# Side-chain substitutions in a minibinder against an Lrp/AsnC regulator

## The covered surface

The surface covered by the binder comprised an acidic helix, the β-strands beside it and a hydrophobic patch between them. It belonged to an Lrp/AsnC family transcriptional regulator from Natronoarchaeum. The structures and binding changes described here came from prediction, so they are plausible estimates and not measurements.

Target sequence: MRRIQTKRLFSRHPYDHYRMPPENLDELDRKILRALADDARNVTTEEIADQVGLASSTVAARINDLEEDGVVDGYAPMIDYRQAGFDPHMILFGTAIDDEFSVEDTLAVDGVTCVRRLATDEENVLIELVAASQEEIERRLDALDEQGLEITRTEVLREEAAQPLGGFGDDPE

Starting binder sequence: MRLNVEGMTKSEKEIMAFALAGMLRRAERRLREAEASPPSEETRERQRHLRRLIARLEALLRQF

Modelled complex:
Amino acid sequence: MRRIQTKRLFSRHPYDHYRMPPENLDELDRKILRALADDARNVTTEEIADQVGLASSTVAARINDLEEDGVVDGYAPMIDYRQAGFDPHMILFGTAIDDEFSVEDTLAVDGVTCVRRLATDEENVLIELVAASQEEIERRLDALDEQGLEITRTEVLREEAAQPLGGFGDDPE
Amino acid sequence: MRLNVEGMTKSEKEIMAFALAGMLRRAERRLREAEASPPSEETRERQRHLRRLIARLEALLRQF
Repeated sequence: MRRIQTKRLFSRHPYDHYRMPPENLDELDRKILRALADDARNVTTEEIADQVGLASSTVAARINDLEEDGVVDGYAPMIDYRQAGFDPHMILFGTAIDDEFSVEDTLAVDGVTCVRRLATDEENVLIELVAASQEEIERRLDALDEQGLEITRTEVLREEAAQPLGGFGDDPE
Repeated sequence: MRLNVEGMTKSEKEIMAFALAGMLRRAERRLREAEASPPSEETRERQRHLRRLIARLEALLRQF
């Protein structure tokens, strides 16, 4: 069995230099993505091949293509941060206030798990932040302030549910 | 924006109040910096924005 490796998590801008223009995903690609979304940690190319009715080498090549094209952007565990010892898990909204704001640099701030740029004029950066103490919150908010952001709203995240694929590739017909 | 403070746990209240207080301090610092800058329409607009943000943060903090 070959274990799938990852180099990148959650840090993606459209139209990166290495990306070719997207091609339409075909039905096979969608089924492969569904199998990966269901259990990327344990699924094998042989198991996926059985599910989609192809040779394992063909499936392996298609997974590699999806990774090289950037459709598969990485692999990561889904983490329940409260169970991992982080309380709180916060959502912050801010406004980028200078031209040097960077999603990637902001994501590198300790405790930041997610950065999203939104298509509005104000409160157009959404940040997810975890911490284990109030002192960490203060330091992390200070670090975010230095990223060219004005944080204007904060929320404590109580509950989340996520499914990366959302029915994509569910229908075998 | 309205907070549902009665629905928060004790820990959530402490975390929210602490974060809001920090945001208030940073907004106040930025207002002082803008007031010290040479006057312009840009700095006046920024001052008005920061005063509204400060007022909102103070109102949120009073709910705790």

The binder was a 64-residue design with two helices. On helix 1, I15, M16, L20 and M23 lay against the target's hydrophobic patch (P88, M90, I137) and the strand from I151 to V156. Its arginines R25, R26, R29 and R30 faced the target's E138, D142 and D145. Helix 2 met the strand around E150 and T152, while the binder's G7 and E12 engaged the target's R158. Each mutant was made from the running best and compared with it.

## The acidic helix and the neighbouring strand

The first mutant combined R26->Y and R29->Y, and computed binding went down sharply. The binder's R26 had formed salt bridges with the target's E138 and D142, and R29 with D145. The mutant could not be placed reliably, so its contacts were unknown. Losing positive charge and adding bulky rings may both have mattered, and the starting design was retained.

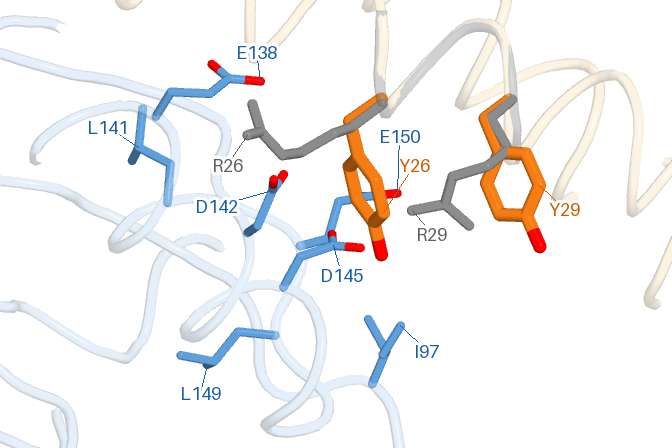
R26->Y and R29->Y laid onto the earlier pose near E138, D142 and D145, with old side chains gray, new ones orange and target residues blue. These views use one predicted model apiece and draw its polar contacts as dashes; a bond that most other predictions lack is treated as absent in the text.

With L57->F, computed binding went up. L57, on helix 2, had made no lasting contact with the target, whereas phenylalanine rested against T152. The larger ring probably spanned a gap that leucine could not. The binder's R30 also exchanged a hydrogen bond to the backbone of D145 for contact with E150. This mutant became the running best.

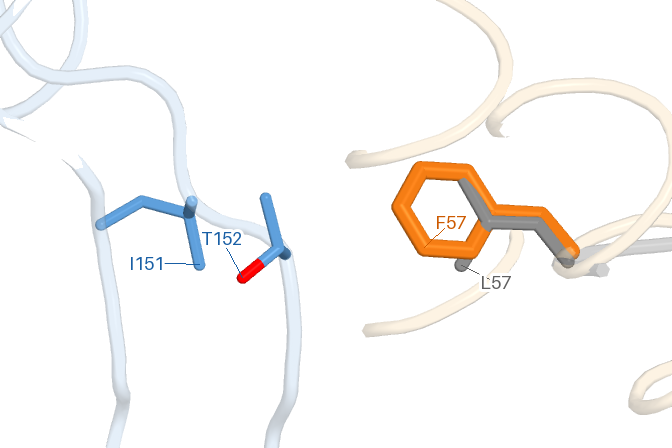
L57->F beside the target's I151 and T152.

Pairing E12->V with E14->L lowered computed binding. At the start of helix 1, valine touched the target's V156 but gave up the salt bridge from E12 to R158. Position 14 only grazed Q134 with either side chain. The lost charge pair was the likelier cause, although this mutant did not separate the substitutions, and neither was kept.

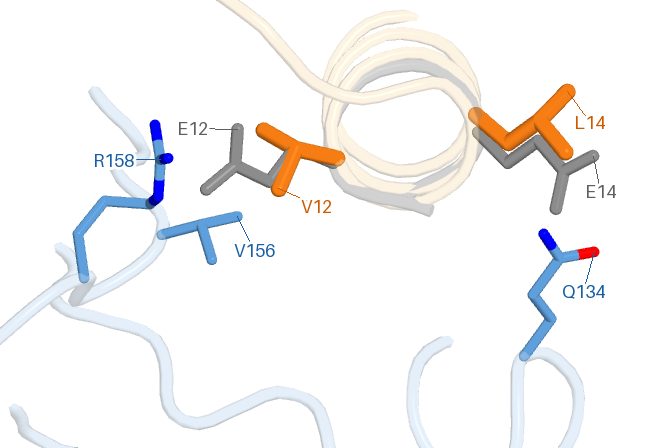
E12->V and E14->L with the target's Q134, V156 and R158.

R46->K left computed binding essentially unchanged. The arginine on helix 2 had formed a salt bridge with the target's E150, which lysine did not maintain. That bridge may have been worth little, or added contact from the binder's H49 to E150 may have compensated. R46 stayed.

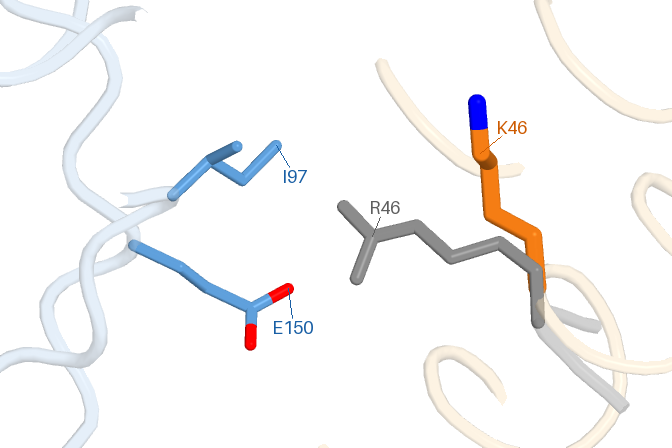
R46->K near the target's I97 and E150.

Computed binding went down when L50->I was combined with F57->L. Position 50 on helix 2 remained at the margin of the target's E150, while the restored leucine at 57 scarcely reached T152. This agreed with the earlier benefit of the ring, though a cost from isoleucine could not be excluded. Both were discarded.

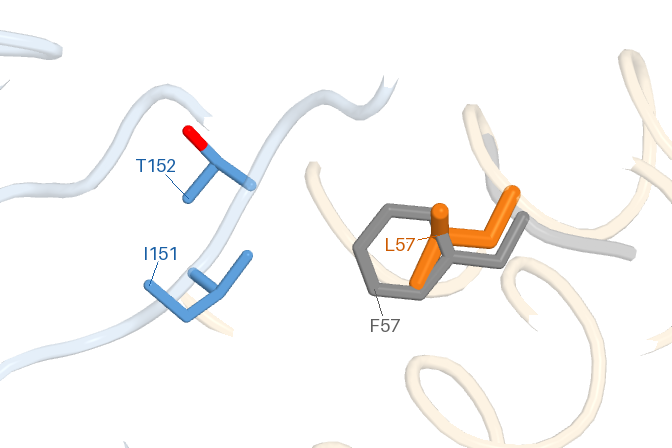
F57->L beside the target's I151 and T152.

## Along helix 1 and its preceding loop

F18->T together with R26->Q raised computed binding. Threonine kept the contacts of F18 with the target's I137 and E138 but no longer reached Q134. Glutamine gave up the salt bridges of R26 to E138 and D142, instead hydrogen bonding to the backbone of L141 and lying against D145. The binder's R25 lost its bridge to E138, and A19 came into contact with T154, so the smaller side chains may have let the helix settle closer. Both substitutions were carried forward, with their separate contributions unresolved.

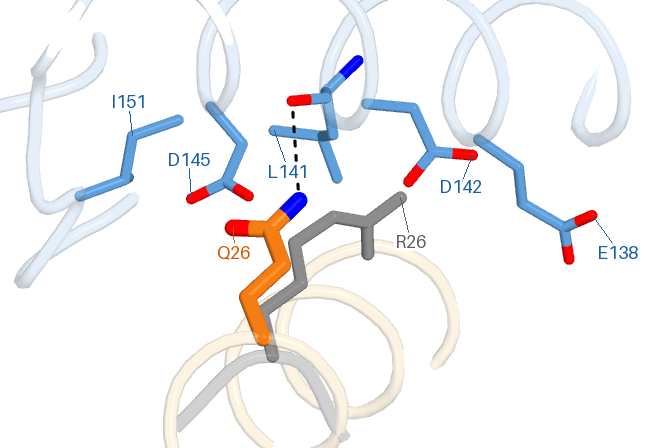
R26->Q among the target's E138, L141, D142 and D145.

The next mutant carried G7->S and R30->Y, and its computed binding went down. The loop's hydrogen bond to the target's R158 survived, since it used the binder's backbone. Tyrosine at 30 hydrogen bonded to D145 and touched E150, but lacked the arginine's salt bridge and its bond to the D145 backbone. The missing charge was a plausible, though not isolated, cause. The pair was dropped.

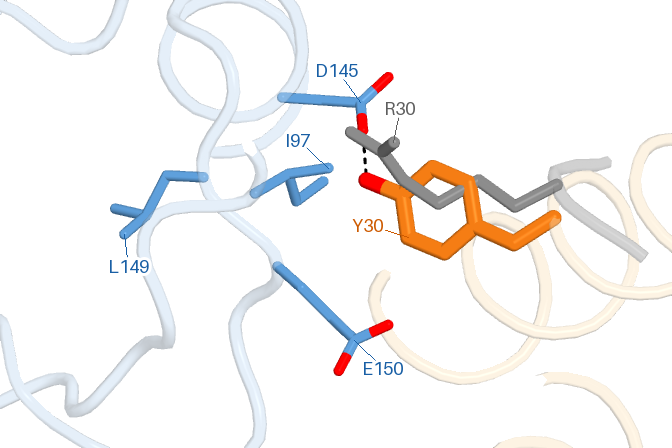
R30->Y near the target's D145, L149 and E150.

G7->H with R25->E reduced computed binding. Histidine preserved the backbone bond to the target's R158. R25 had only brushed E138, and glutamate made no persistent contact, so the direct contacts explained little. A negative charge facing the acidic helix may have been repelled. The running best was unchanged.

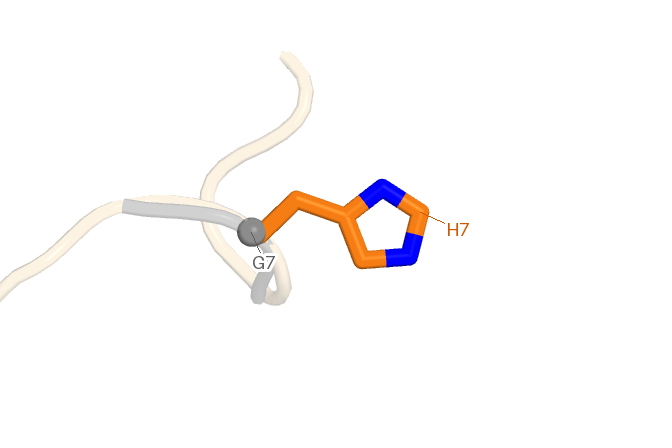
G7->H, with no target residue close enough to be drawn.

Computed binding went up with G22->V. Glycine had made no stable contact from the middle of helix 1, whereas valine lay against the target's E138 and L141, and the binder's Q26 gained a hydrogen bond to D142. A compact hydrophobic side chain presumably filled space that glycine had left empty. This mutant became the running best.

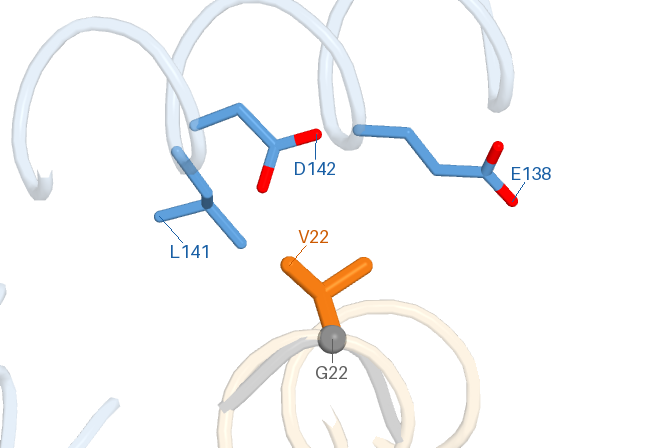
G22->V against the target's E138, L141 and D142.

The reversion Q26->R brought computed binding down. Arginine formed salt bridges with the target's D142 and D145, replacing the hydrogen bonds of glutamine to D142 and the L141 backbone. Meanwhile the binder's R29 lost its bridge to D145, and M16 lost contact with E155. The long side chain may have competed with R29, so that charge complementarity brought no net gain. Q26 was retained.

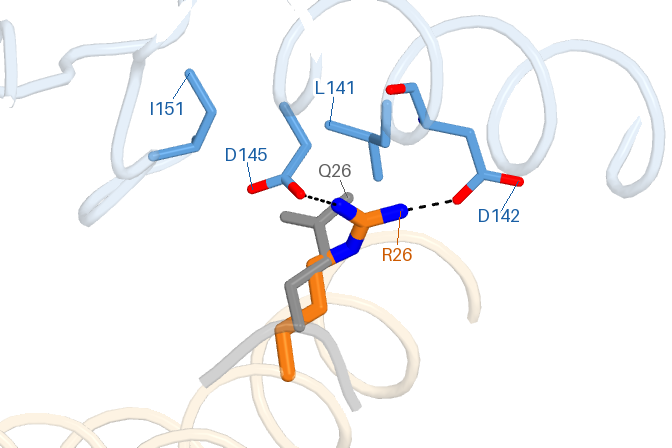
Q26->R beside the target's L141, D142 and D145.

M23->Y caused a large fall in computed binding. Methionine had stretched along the target's strand from I151 to T154. Tyrosine touched L141 and I151 and hydrogen bonded to T154, but lost T152 and R153. The binder's M16, T18 and L20 also lost contacts, suggesting that the rigid ring wedged the helix away where flexible methionine had fitted. It was not adopted.

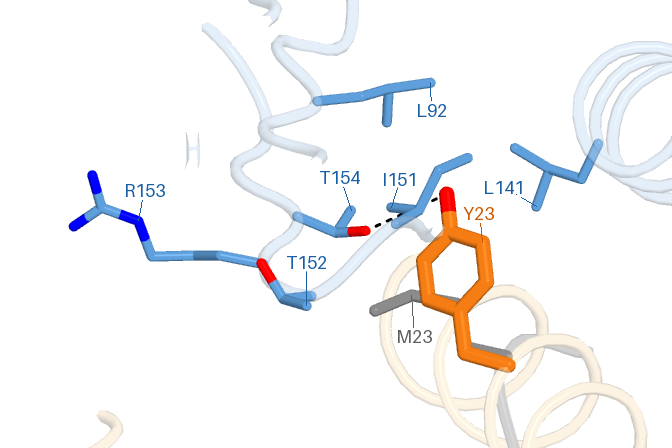
M23->Y with the target's L141 and the strand from I151 to T154.

When I15->K and Q26->W were introduced together, computed binding went down steeply. I15 had nestled among the target's P88, M90, I137 and V156, and lysine left this patch for a salt bridge with D87. Tryptophan lay against L141, D145 and I151 and kept a hydrogen bond to D142, but not to the L141 backbone. The binder shifted, and its M16 lost T154 and E155. The vacated patch, the bulky ring or both could have been responsible, and neither substitution was kept.

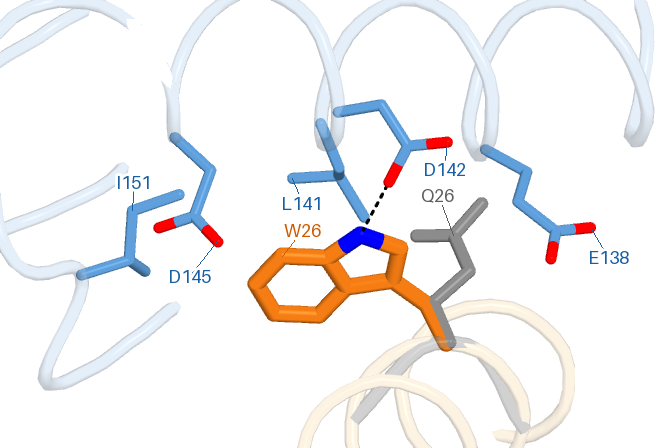
Q26->W near the target's L141, D142, D145 and I151, with the old binder laid onto the new pose.

## Polar positions across the binder

R30->Q lowered computed binding. Glutamine still hydrogen bonded to the target's D145, but the salt bridge and the bond to its backbone were gone. As tyrosine had suggested, a neutral hydrogen bond seemed unable to replace arginine at this acidic site. R30 stayed.

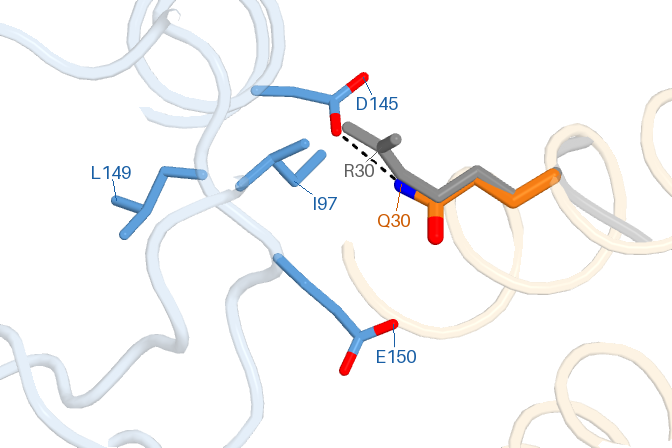
R30->Q near the target's D145, L149 and E150.

With E12->D, computed binding went down. The shorter aspartate lost the salt bridge to the target's R158 and sat near the like-charged D87. Taken with the valine mutant, this implied that position 12 needed both the charge and the reach of glutamate, which was retained.

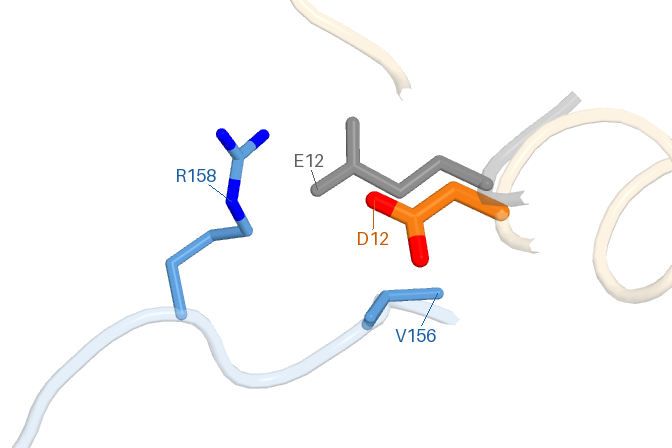
E12->D with the target's V156 and R158.

E35->Q made no appreciable difference to computed binding. Neither side chain, near the end of helix 1, held any contact with the target, which probably explained the tolerance. The substitution was not carried forward.

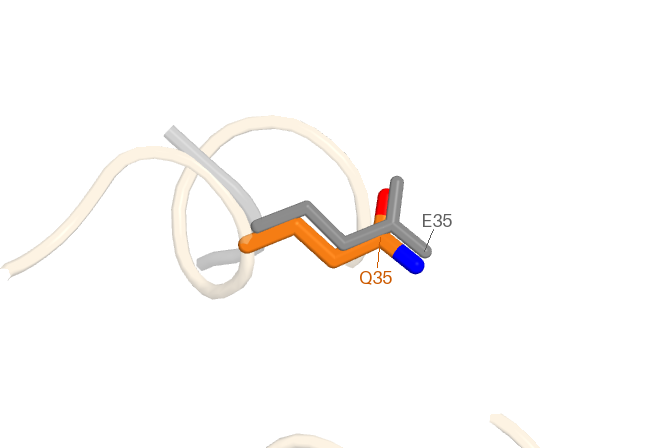
E35->Q, with no target residue within drawing range.

Computed binding held steady with Q47->E. This helix 2 position was off the interface before and after, apparently too remote for the added charge to matter. Q47 was left in place.

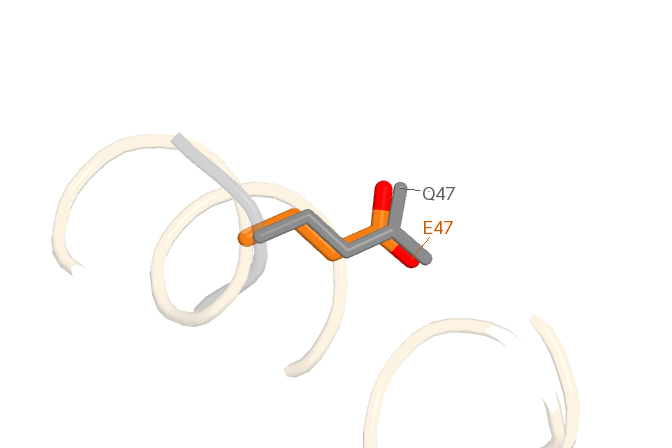
Q47->E, with no target residue near enough to be shown.

After G7->D, computed binding stayed about level. Like serine and histidine, aspartate preserved the backbone hydrogen bond to the target's R158, but it added no salt bridge. This tolerance hinted that the earlier losses involving position 7 arose from the accompanying substitutions. Glycine was kept.

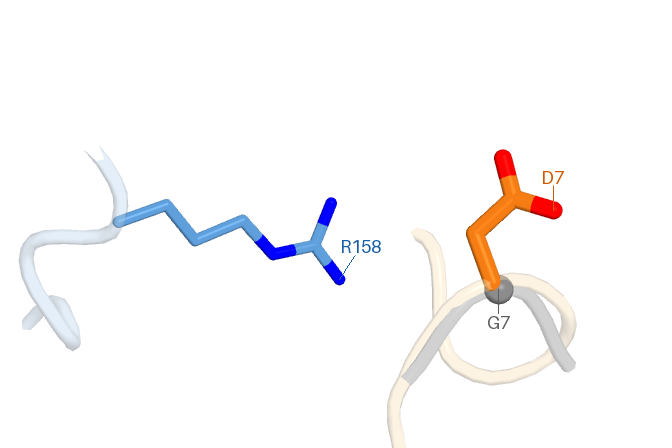
G7->D beside the target's R158.

## What the target wants from a binder

The best design overall carried F18->T, G22->V, R26->Q and L57->F. Its computed binding was far above that of the starting design, and its interface was predicted with confidence.

Final binder sequence: MRLNVEGMTKSEKEIMATALAVMLRQAERRLREAEASPPSEETRERQRHLRRLIARFEALLRQF

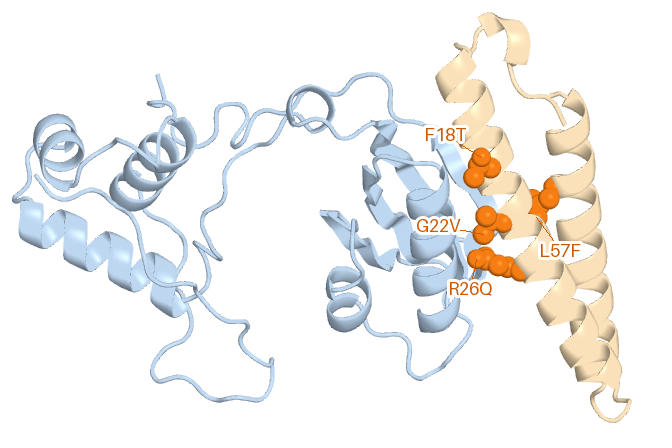
The final complex, with the target pale blue, the binder pale orange and the side chains that differ from the start as orange spheres.

The predictions favoured a closely fitted hydrophobic centre. The binder's I15 occupied the patch around P88, M90 and I137, while M16 and flexible M23 followed the strand. Compact V22 met L141, and aromatic F57 reached T152. T18 suited the surface at I137 and E138, although it was introduced only alongside Q26.

Around this centre, the predictions favoured specific polar partners: glutamate at 12 for the target's R158, arginine at 30 for D145, and neutral glutamine at 26 for D142 and the L141 backbone. R25 and R29 also paired with the acidic helix but were never changed alone. Positions 7, 35, 46 and 47 tolerated the single substitutions tried.

The clearest things to avoid were tyrosine at 23, a shorter acid at 12, glutamine at 30 and arginine at 26. Lysine at 15, glutamate at 25 and aromatic rings at 26, 29 or 30 were also suspect, on evidence from double mutants only. Additional salt bridges did not guarantee higher computed binding, which appeared to depend on side chains that fitted without disturbing their neighbours.